# Exploring a minibinder's interface with CheW, edit by edit

The target is the chemotaxis protein CheW from Bacillaceae: MSEAVEQVTKHIVFKLDTEYYGIPVESVGSIERVQKITRVPNTKPYMKGVMNLRGIITPIIDLRKKFGLESIDFDDQTRILIVQLQDMTVGFIVDEANDVIDLGSSTIEPPPEAFNSTHVDYIKGVTKENNRLIVLLDLEKVLHEEEELASNQS

The starting design is a 67-residue minibinder: QEYYILPFDIDDPHERNVRNVLAFLYWIMGKLDEPRKDGSYVFKDKKVYEEAKKISKKLIEEIRKDQ

Computed backbone of the complex, before any changes:
Amino acid sequence: MSEAVEQVTKHIVFKLDTEYYGIPVESVGSIERVQKITRVPNTKPYMKGVMNLRGIITPIIDLRKKFGLESIDFDDQTRILIVQLQDMTVGFIVDEANDVIDLGSSTIEPPPEAFNSTHVDYIKGVTKENNRLIVLLDLEKVLHEEEELASNQS
Amino acid sequence: QEYYILPFDIDDPHERNVRNVLAFLYWIMGKLDEPRKDGSYVFKDKKVYEEAKKISKKLIEEIRKDQ
Repeated sequence: MSEAVEQVTKHIVFKLDTEYYGIPVESVGSIERVQKITRVPNTKPYMKGVMNLRGIITPIIDLRKKFGLESIDFDDQTRILIVQLQDMTVGFIVDEANDVIDLGSSTIEPPPEAFNSTHVDYIKGVTKENNRLIVLLDLEKVLHEEEELASNQS
Repeated sequence: QEYYILPFDIDDPHERNVRNVLAFLYWIMGKLDEPRKDGSYVFKDKKVYEEAKKISKKLIEEIRKDQ
């Protein structure tokens, strides 16, 4: 990097339990309220099912379950983040999704050493905004890690 | 080894949509081999095949009714 230019990107901030997370706004096609979700049997527990989003069937992931958190009942704060991944559009259920913030690239720090578990590959970094720690995620890598495990464990 | 083939018309956007979503869900489970060039899926488990067939038919019908 011969010239450091401060890059500012917009992020959707969402909440799971007591933790805040961020993903680039460009990857989010929409934020929806919970609608009817049709269960698909014989799928992973974190696969909530599919939703008919204006004539397009979209798979829905329970992100709490994906991260090993206790599932909760949906309420009026519950949102589904409709995210465009490399190969398809996927919906992620989150507890809240109320904020959009501007992040400068210089404010992003590497994940703390406590995050050096088996799941650190999908954490891009951390940042602090308005006295909140925000964990920046790569949702593509969250799903890609599971695809490789399933492919290797017939 | 018995194989169960679930065909899709990939030129139909509704069938293509349902095909792609089910492939995503079942591929993560390790229940599918490689997708075939004609868009069909091959299952090794009859029970999973029957459930996928039932749900794919239901979803395609739902999308078509919404038009």

The site on CheW combines nonpolar strand residues, including V50, I57 and P59, with a loop running through V40 to M47 and a helix bearing L143. The binder meets this surface with two helices.

All structures and binding changes here come from computation, and none has been measured. Each variant edits the best binder so far, called the reference, and is compared with it.

## F24I/Y26T

Both edits sit in the binder's first helix. F24 rests against target M47, P59, M88, V90 and L143, while Y26 touches target V40 and N42 and hydrogen-bonds to the backbone of P41. Is F24I/Y26T a gain or a loss for binding?

Prediction: Seemingly a large loss.

No reliable bound arrangement emerges. Shrinking two aromatic side chains may remove too much contact, but their effects cannot be separated.

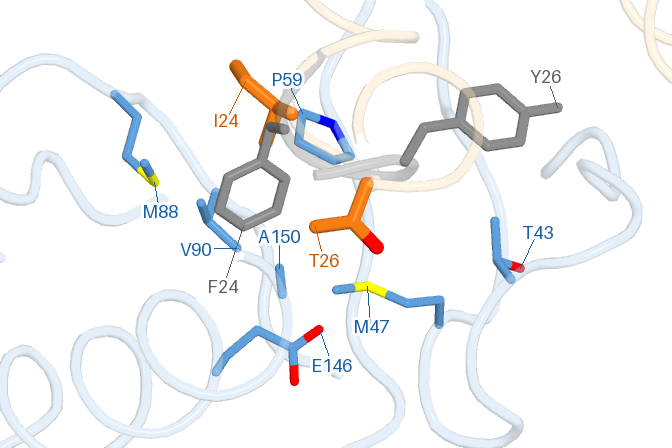
F24I/Y26T, with old side chains in gray, new ones in orange and target residues, including T43, M47, P59 and M88, in blue. These views use one predicted model apiece and draw its polar contacts as dashes; only those that persist from model to model count as bonds in the text.

## G30Y

Binder G30, in the loop after the first helix, only grazes target A150. Will CheW be bound less tightly after G30Y?

Prediction: No, more tightly.

The tyrosine hydrogen-bonds to the backbone of target N42, and binder F24 gains contact with target I61. A long side chain plausibly bridges a gap that glycine cannot. G30Y joins the reference.

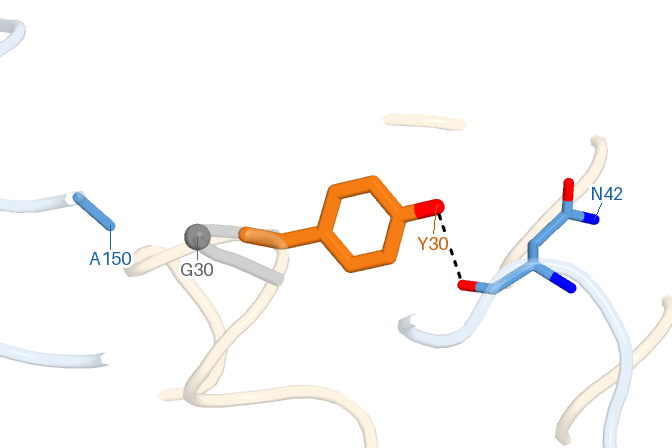
G30Y beside target N42 and A150.

## V21F

Binder V21, in the first helix, nestles against target I57 and P59. If built, would V21F beat the reference at binding?

Prediction: Probably not; it would fall far short.

The binder no longer has a convincing placement on CheW. The likely reason is crowding, with a phenyl ring too bulky for the space valine fills.

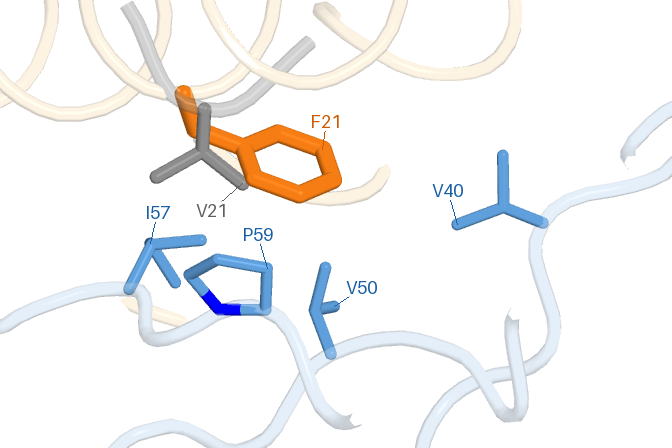
V21F among target V40, V50, I57 and P59.

## V18I/Y30Q

In the binder, first-helix V18 brushes target I57, and loop residue Y30 bonds to the backbone of target N42. What is the expected outcome of V18I/Y30Q?

Prediction: Probably diminished binding.

Isoleucine remains at the fringe of target I57, and glutamine finds no lasting partner. Losing the tyrosine is the more visible explanation, though V18I could contribute.

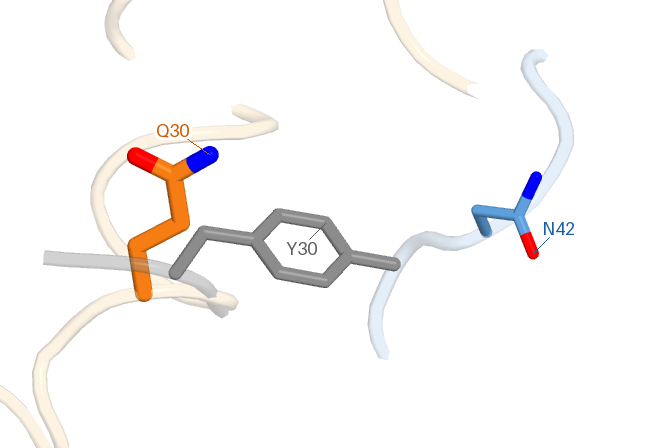
Y30Q next to target N42.

## F24A

The binder's first-helix F24 now touches target M47, P59, I61, M88, V90 and L143. Does F24A reduce binding?

Prediction: Yes, it reduces it sharply.

No dependable complex is modelled. Alanine's methyl group probably leaves this nonpolar patch uncovered while offering nothing in return.

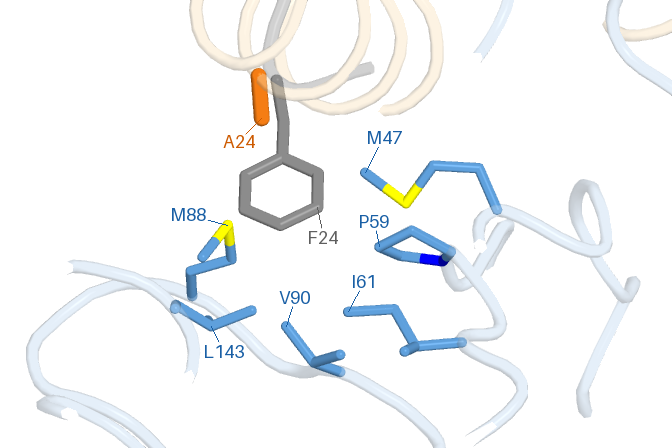
F24A with target M47, P59, I61, M88, V90 and L143.

## F24L/E51G

Binder F24 covers that same patch. E51, in the binder's second helix, starts out touching target P41 and hydrogen-bonding to target N42. Does F24L/E51G come out as a gain or a loss?

Prediction: Seemingly a heavy loss.

The bound position is too uncertain to read contacts from. Leucine offers less surface than phenylalanine, and glycine both removes a side chain and can loosen a helix, so neither edit can be blamed alone.

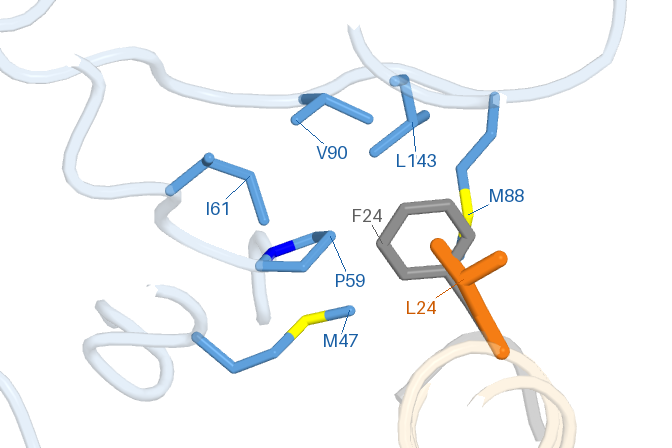
F24L facing target M47, P59, I61, M88, V90 and L143.

## M29S

At the end of the binder's first helix, M29 leans on target T43 and K44. Will the target be held less tightly after M29S?

Prediction: No, much more tightly.

Serine keeps the contact with target T43 and hydrogen-bonds to the backbone of target K44. Binder L22, I28 and K31 gain contacts with target V40, M47 and N42, respectively. Meanwhile, binder F24 lets go of target I61 and L143, and binder Y30 loses its bond to target N42.

A small hydroxyl side chain may let the helix settle closer to the target loop while satisfying its backbone. M29S is carried forward.

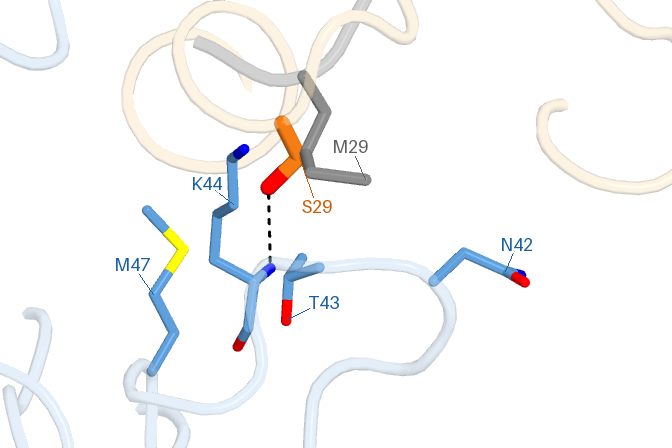
M29S alongside target N42, T43, K44 and M47.

## W27A

Binder W27, in the first helix, skims target E147, A150 and S151. Would a W27A variant outdo the reference?

Prediction: Probably not; they'd be about even.

Alanine makes no persistent contact. Binder Y30 regains its bond to target N42 as binder K31 loses touch with that residue. Despite its size, the tryptophan appears to contribute little. The reference stands.

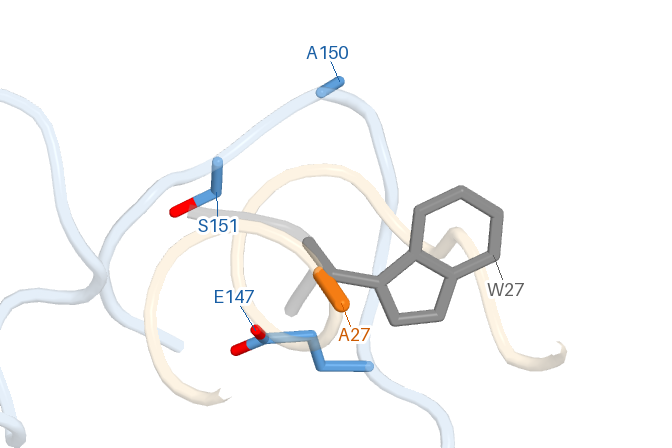
W27A near target E147, A150 and S151.

## S29P/E51A

Binder S29 touches target T43 and bonds to the backbone of K44, while binder E51 now only brushes target P41 and N42. What should we expect from S29P/E51A?

Prediction: Probably greatly diminished binding.

Proline touches target K44 without the hydrogen bond, and alanine meets target P41. Binder F24 gains packing, but binder L22, I28 and K31 lose the contacts that arrived with serine. Proline lacks a hydroxyl and constrains the backbone, making it the likelier culprit, although E51A is not ruled out.

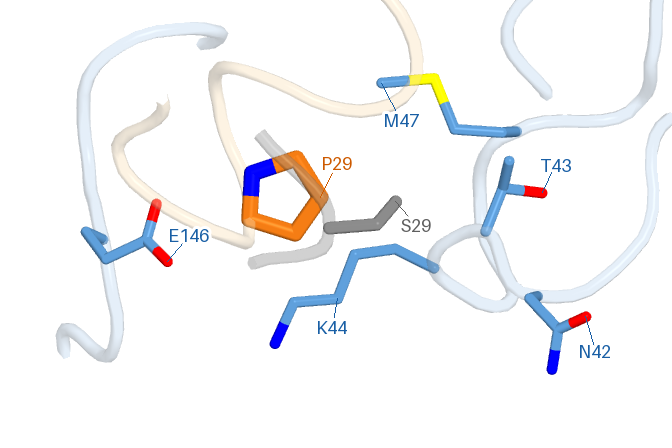
S29P with target N42, T43, K44, M47 and E146.

## F24K

In the current reference, binder F24 lies against target P59, M88 and V90. Does F24K weaken binding?

Prediction: No, binding holds.

Lysine forms salt bridges with target D87 and E147 and rests along M88 and E147. Binder V18 gains target I57, while binder L25 loses target V40. Reaching the acidic rim may offset the lost nonpolar contact, and the reference with S29 may also depend less on the ring. The edit is not kept.

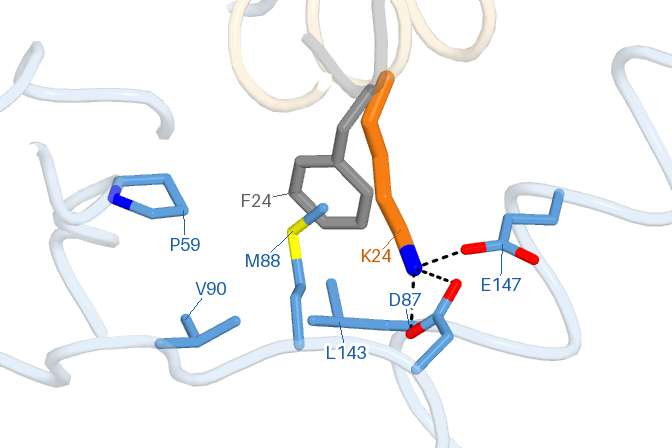
F24K amid target P59, D87, M88, V90, L143 and E147.

## E62D

Binder E62, in the second helix, forms a salt bridge with target K36. Is E62D a gain or a loss?

Prediction: Seemingly neither; a wash.

The shorter aspartate keeps the charge but has no stable target contact. The bridge is probably worth little, as is common where water competes for charged groups. The reference keeps glutamate.

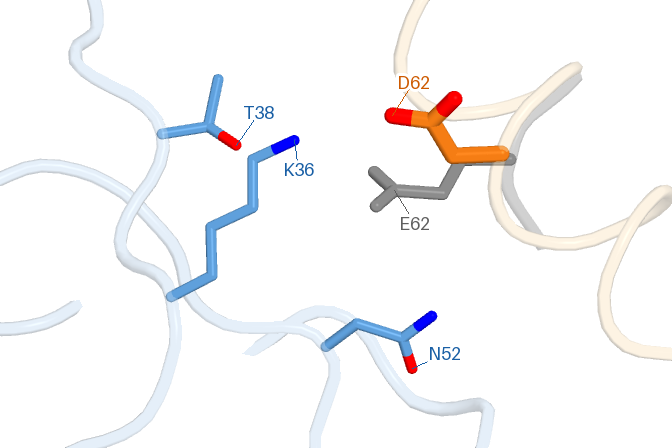
E62D near target K36, T38 and N52.

## K58E

Binder K58, also in the second helix, puts a positive charge close to that of target K36. Will CheW be bound less tightly after K58E?

Prediction: No, about equally tightly.

The like-charge pairing disappears, but glutamate finds no regular partner. Binder V18 picks up target I57, and binder E34 touches and hydrogen-bonds to target S154. The original repulsion was presumably mild, and the reference is unchanged.

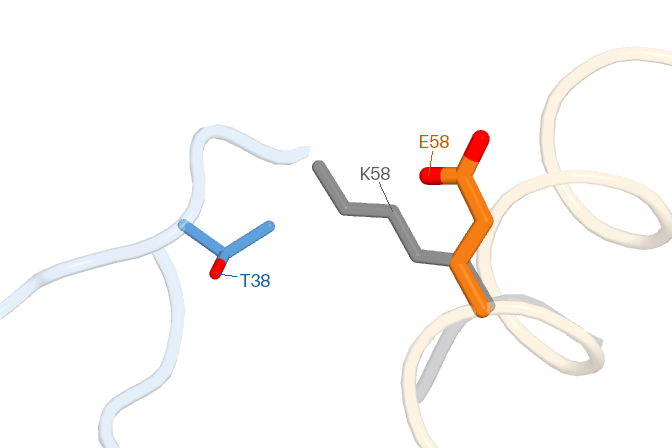
K58E with target T38.

## W27T

Binder W27 has only glancing contact with target E147, A150 and S151. Assuming W27T were built, would it bind better than the reference?

Prediction: Probably not; the two would be roughly level.

Threonine does not engage CheW, and binder L59 loses contact with target I57. Together with the alanine result, this suggests a peripheral position. W27T is set aside.

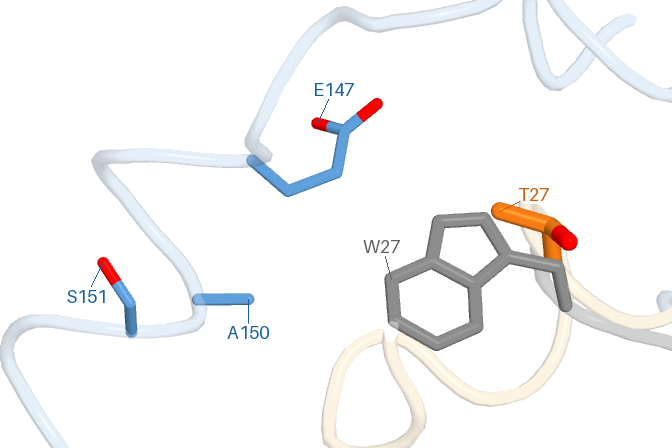
W27T opposite target E147, A150 and S151.

## L25A/E51Q

The binder's first-helix L25 sits against target V40, M47 and P59, and its second-helix E51 grazes target P41 and N42. What is the likely outcome of L25A/E51Q?

Prediction: Probably unchanged binding.

Alanine retains only target M47, glutamine stays as marginal as glutamate, and binder L59 loses target I57. The contacts do not explain why losing this packing costs so little. Neither edit is kept.

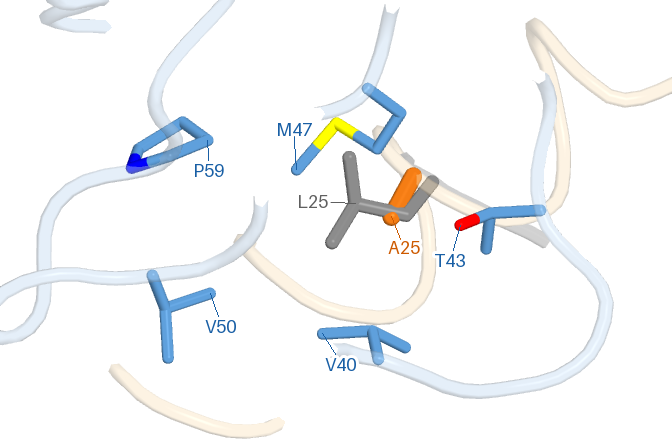
L25A among target V40, T43, M47, V50 and P59.

## Y41L/I63A

Binder Y41, in the second strand, has no consistent contact with CheW. Binder I63, in the second helix, presses on target G55 and I57. Does Y41L/I63A reduce binding?

Prediction: No, it increases it.

Leucine stays out of the interface, and alanine still touches target I57. The backbone of binder E62 gains a hydrogen bond to target N52. Binder V18 and F24 pick up target I57 and L143, respectively, while binder L22 loses target V40.

Alanine may let the second helix approach more closely, or leucine may adjust the binder's own packing. Both edits enter the reference, with their shares unresolved.

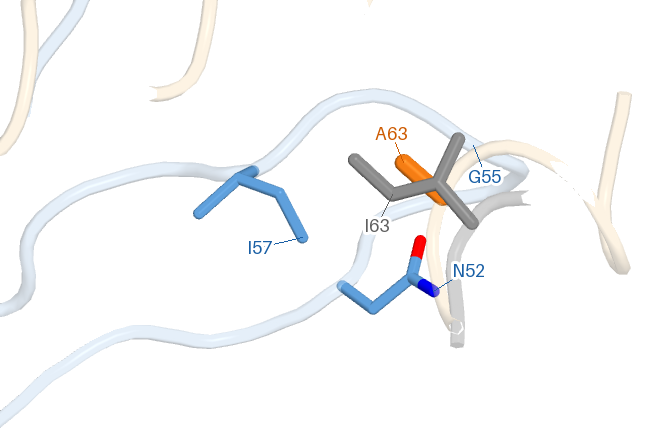
I63A beside target N52, G55 and I57.

## I28F/Y30K

Binder I28, in the first helix, contacts target M47. Binder Y30 now lies against target K44 and A150 and bonds to the backbone of E146. Would I28F/Y30K be a gain or a loss?

Prediction: Seemingly neither.

Phenylalanine keeps target M47 and adds H144, lysine has no settled contact, and binder L22 regains target V40. New packing may balance the loss of tyrosine, or tyrosine may matter less in this reference. The pair is not carried forward.

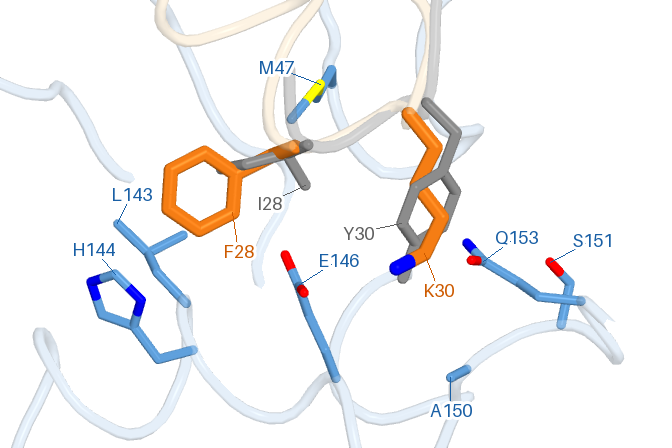
I28F/Y30K with target residues including M47, H144, E146 and A150.

## F24L

Binder F24 now meets target P59, M88, V90 and L143. Will the target be bound less tightly after F24L alone?

Prediction: No, about as tightly.

Leucine touches target M88 and E147. Binder L22 gains target V40 and binder W27 gains target A150 and S151, while binder V21 and L25 lose target I57 and P59, respectively. These shifts may compensate for the missing ring. The earlier predicted loss with F24L/E51G could therefore reflect E51G, a less forgiving reference, or both. Phenylalanine stays.

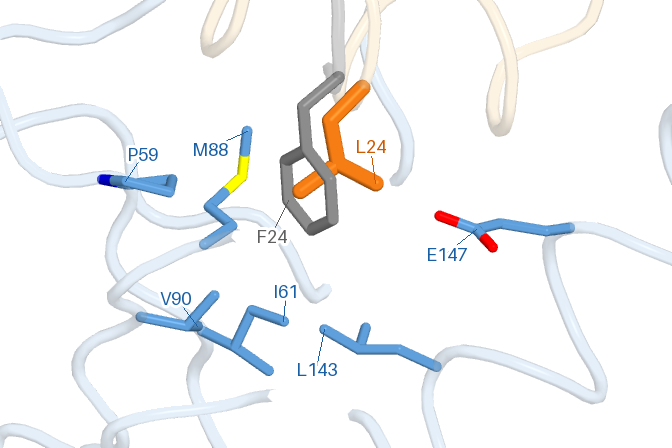
F24L surrounded by target P59, I61, M88, V90, L143 and E147.

## M29S/G30Y/Y41L/I63A

The best design overall carries these four edits and is predicted to bind far better than the start: QEYYILPFDIDDPHERNVRNVLAFLYWISYKLDEPRKDGSLVFKDKKVYEEAKKISKKLIEEARKDQ

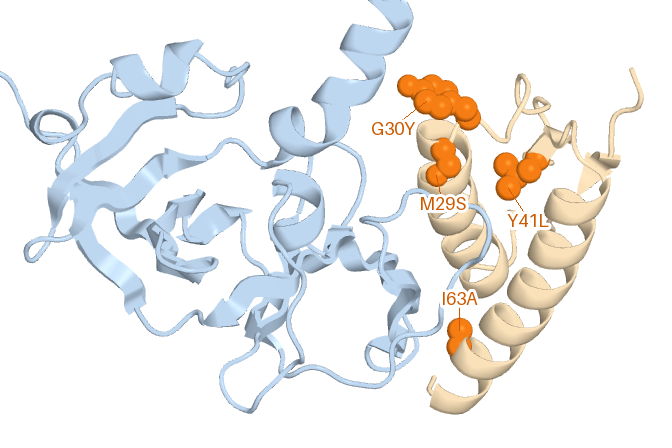
The whole final complex, with the target in pale blue, the binder in pale orange and the M29S/G30Y/Y41L/I63A side chains as orange spheres.

## What CheW wants from a binder

The predictions favor a first helix that lays nonpolar side chains across target V40, M47, I57, P59 and M88. Binder position 21 suits compact valine. Position 24 suits phenylalanine, although lysine and leucine each match it in references containing S29.

They also favor hydrogen bonds to the target's backbone. Binder N17, Y26, S29 and Y30 supply these to target I57, P41, K44 and E146, respectively. Single edits support a small serine at 29 most strongly, followed by tyrosine over glycine at 30. On the second helix, alanine at 63 is favored when accompanied by leucine at strand position 41.

Edits at binder positions 27, 58 and 62 make little predicted difference. The changes to avoid are a bulky ring at 21, alanine at 24, and the combinations F24I/Y26T, F24L/E51G, S29P/E51A and, less severely, V18I/Y30Q. Overall, modelled binding benefits more from close fit and backbone hydrogen bonds than from adjusting the charges around the site.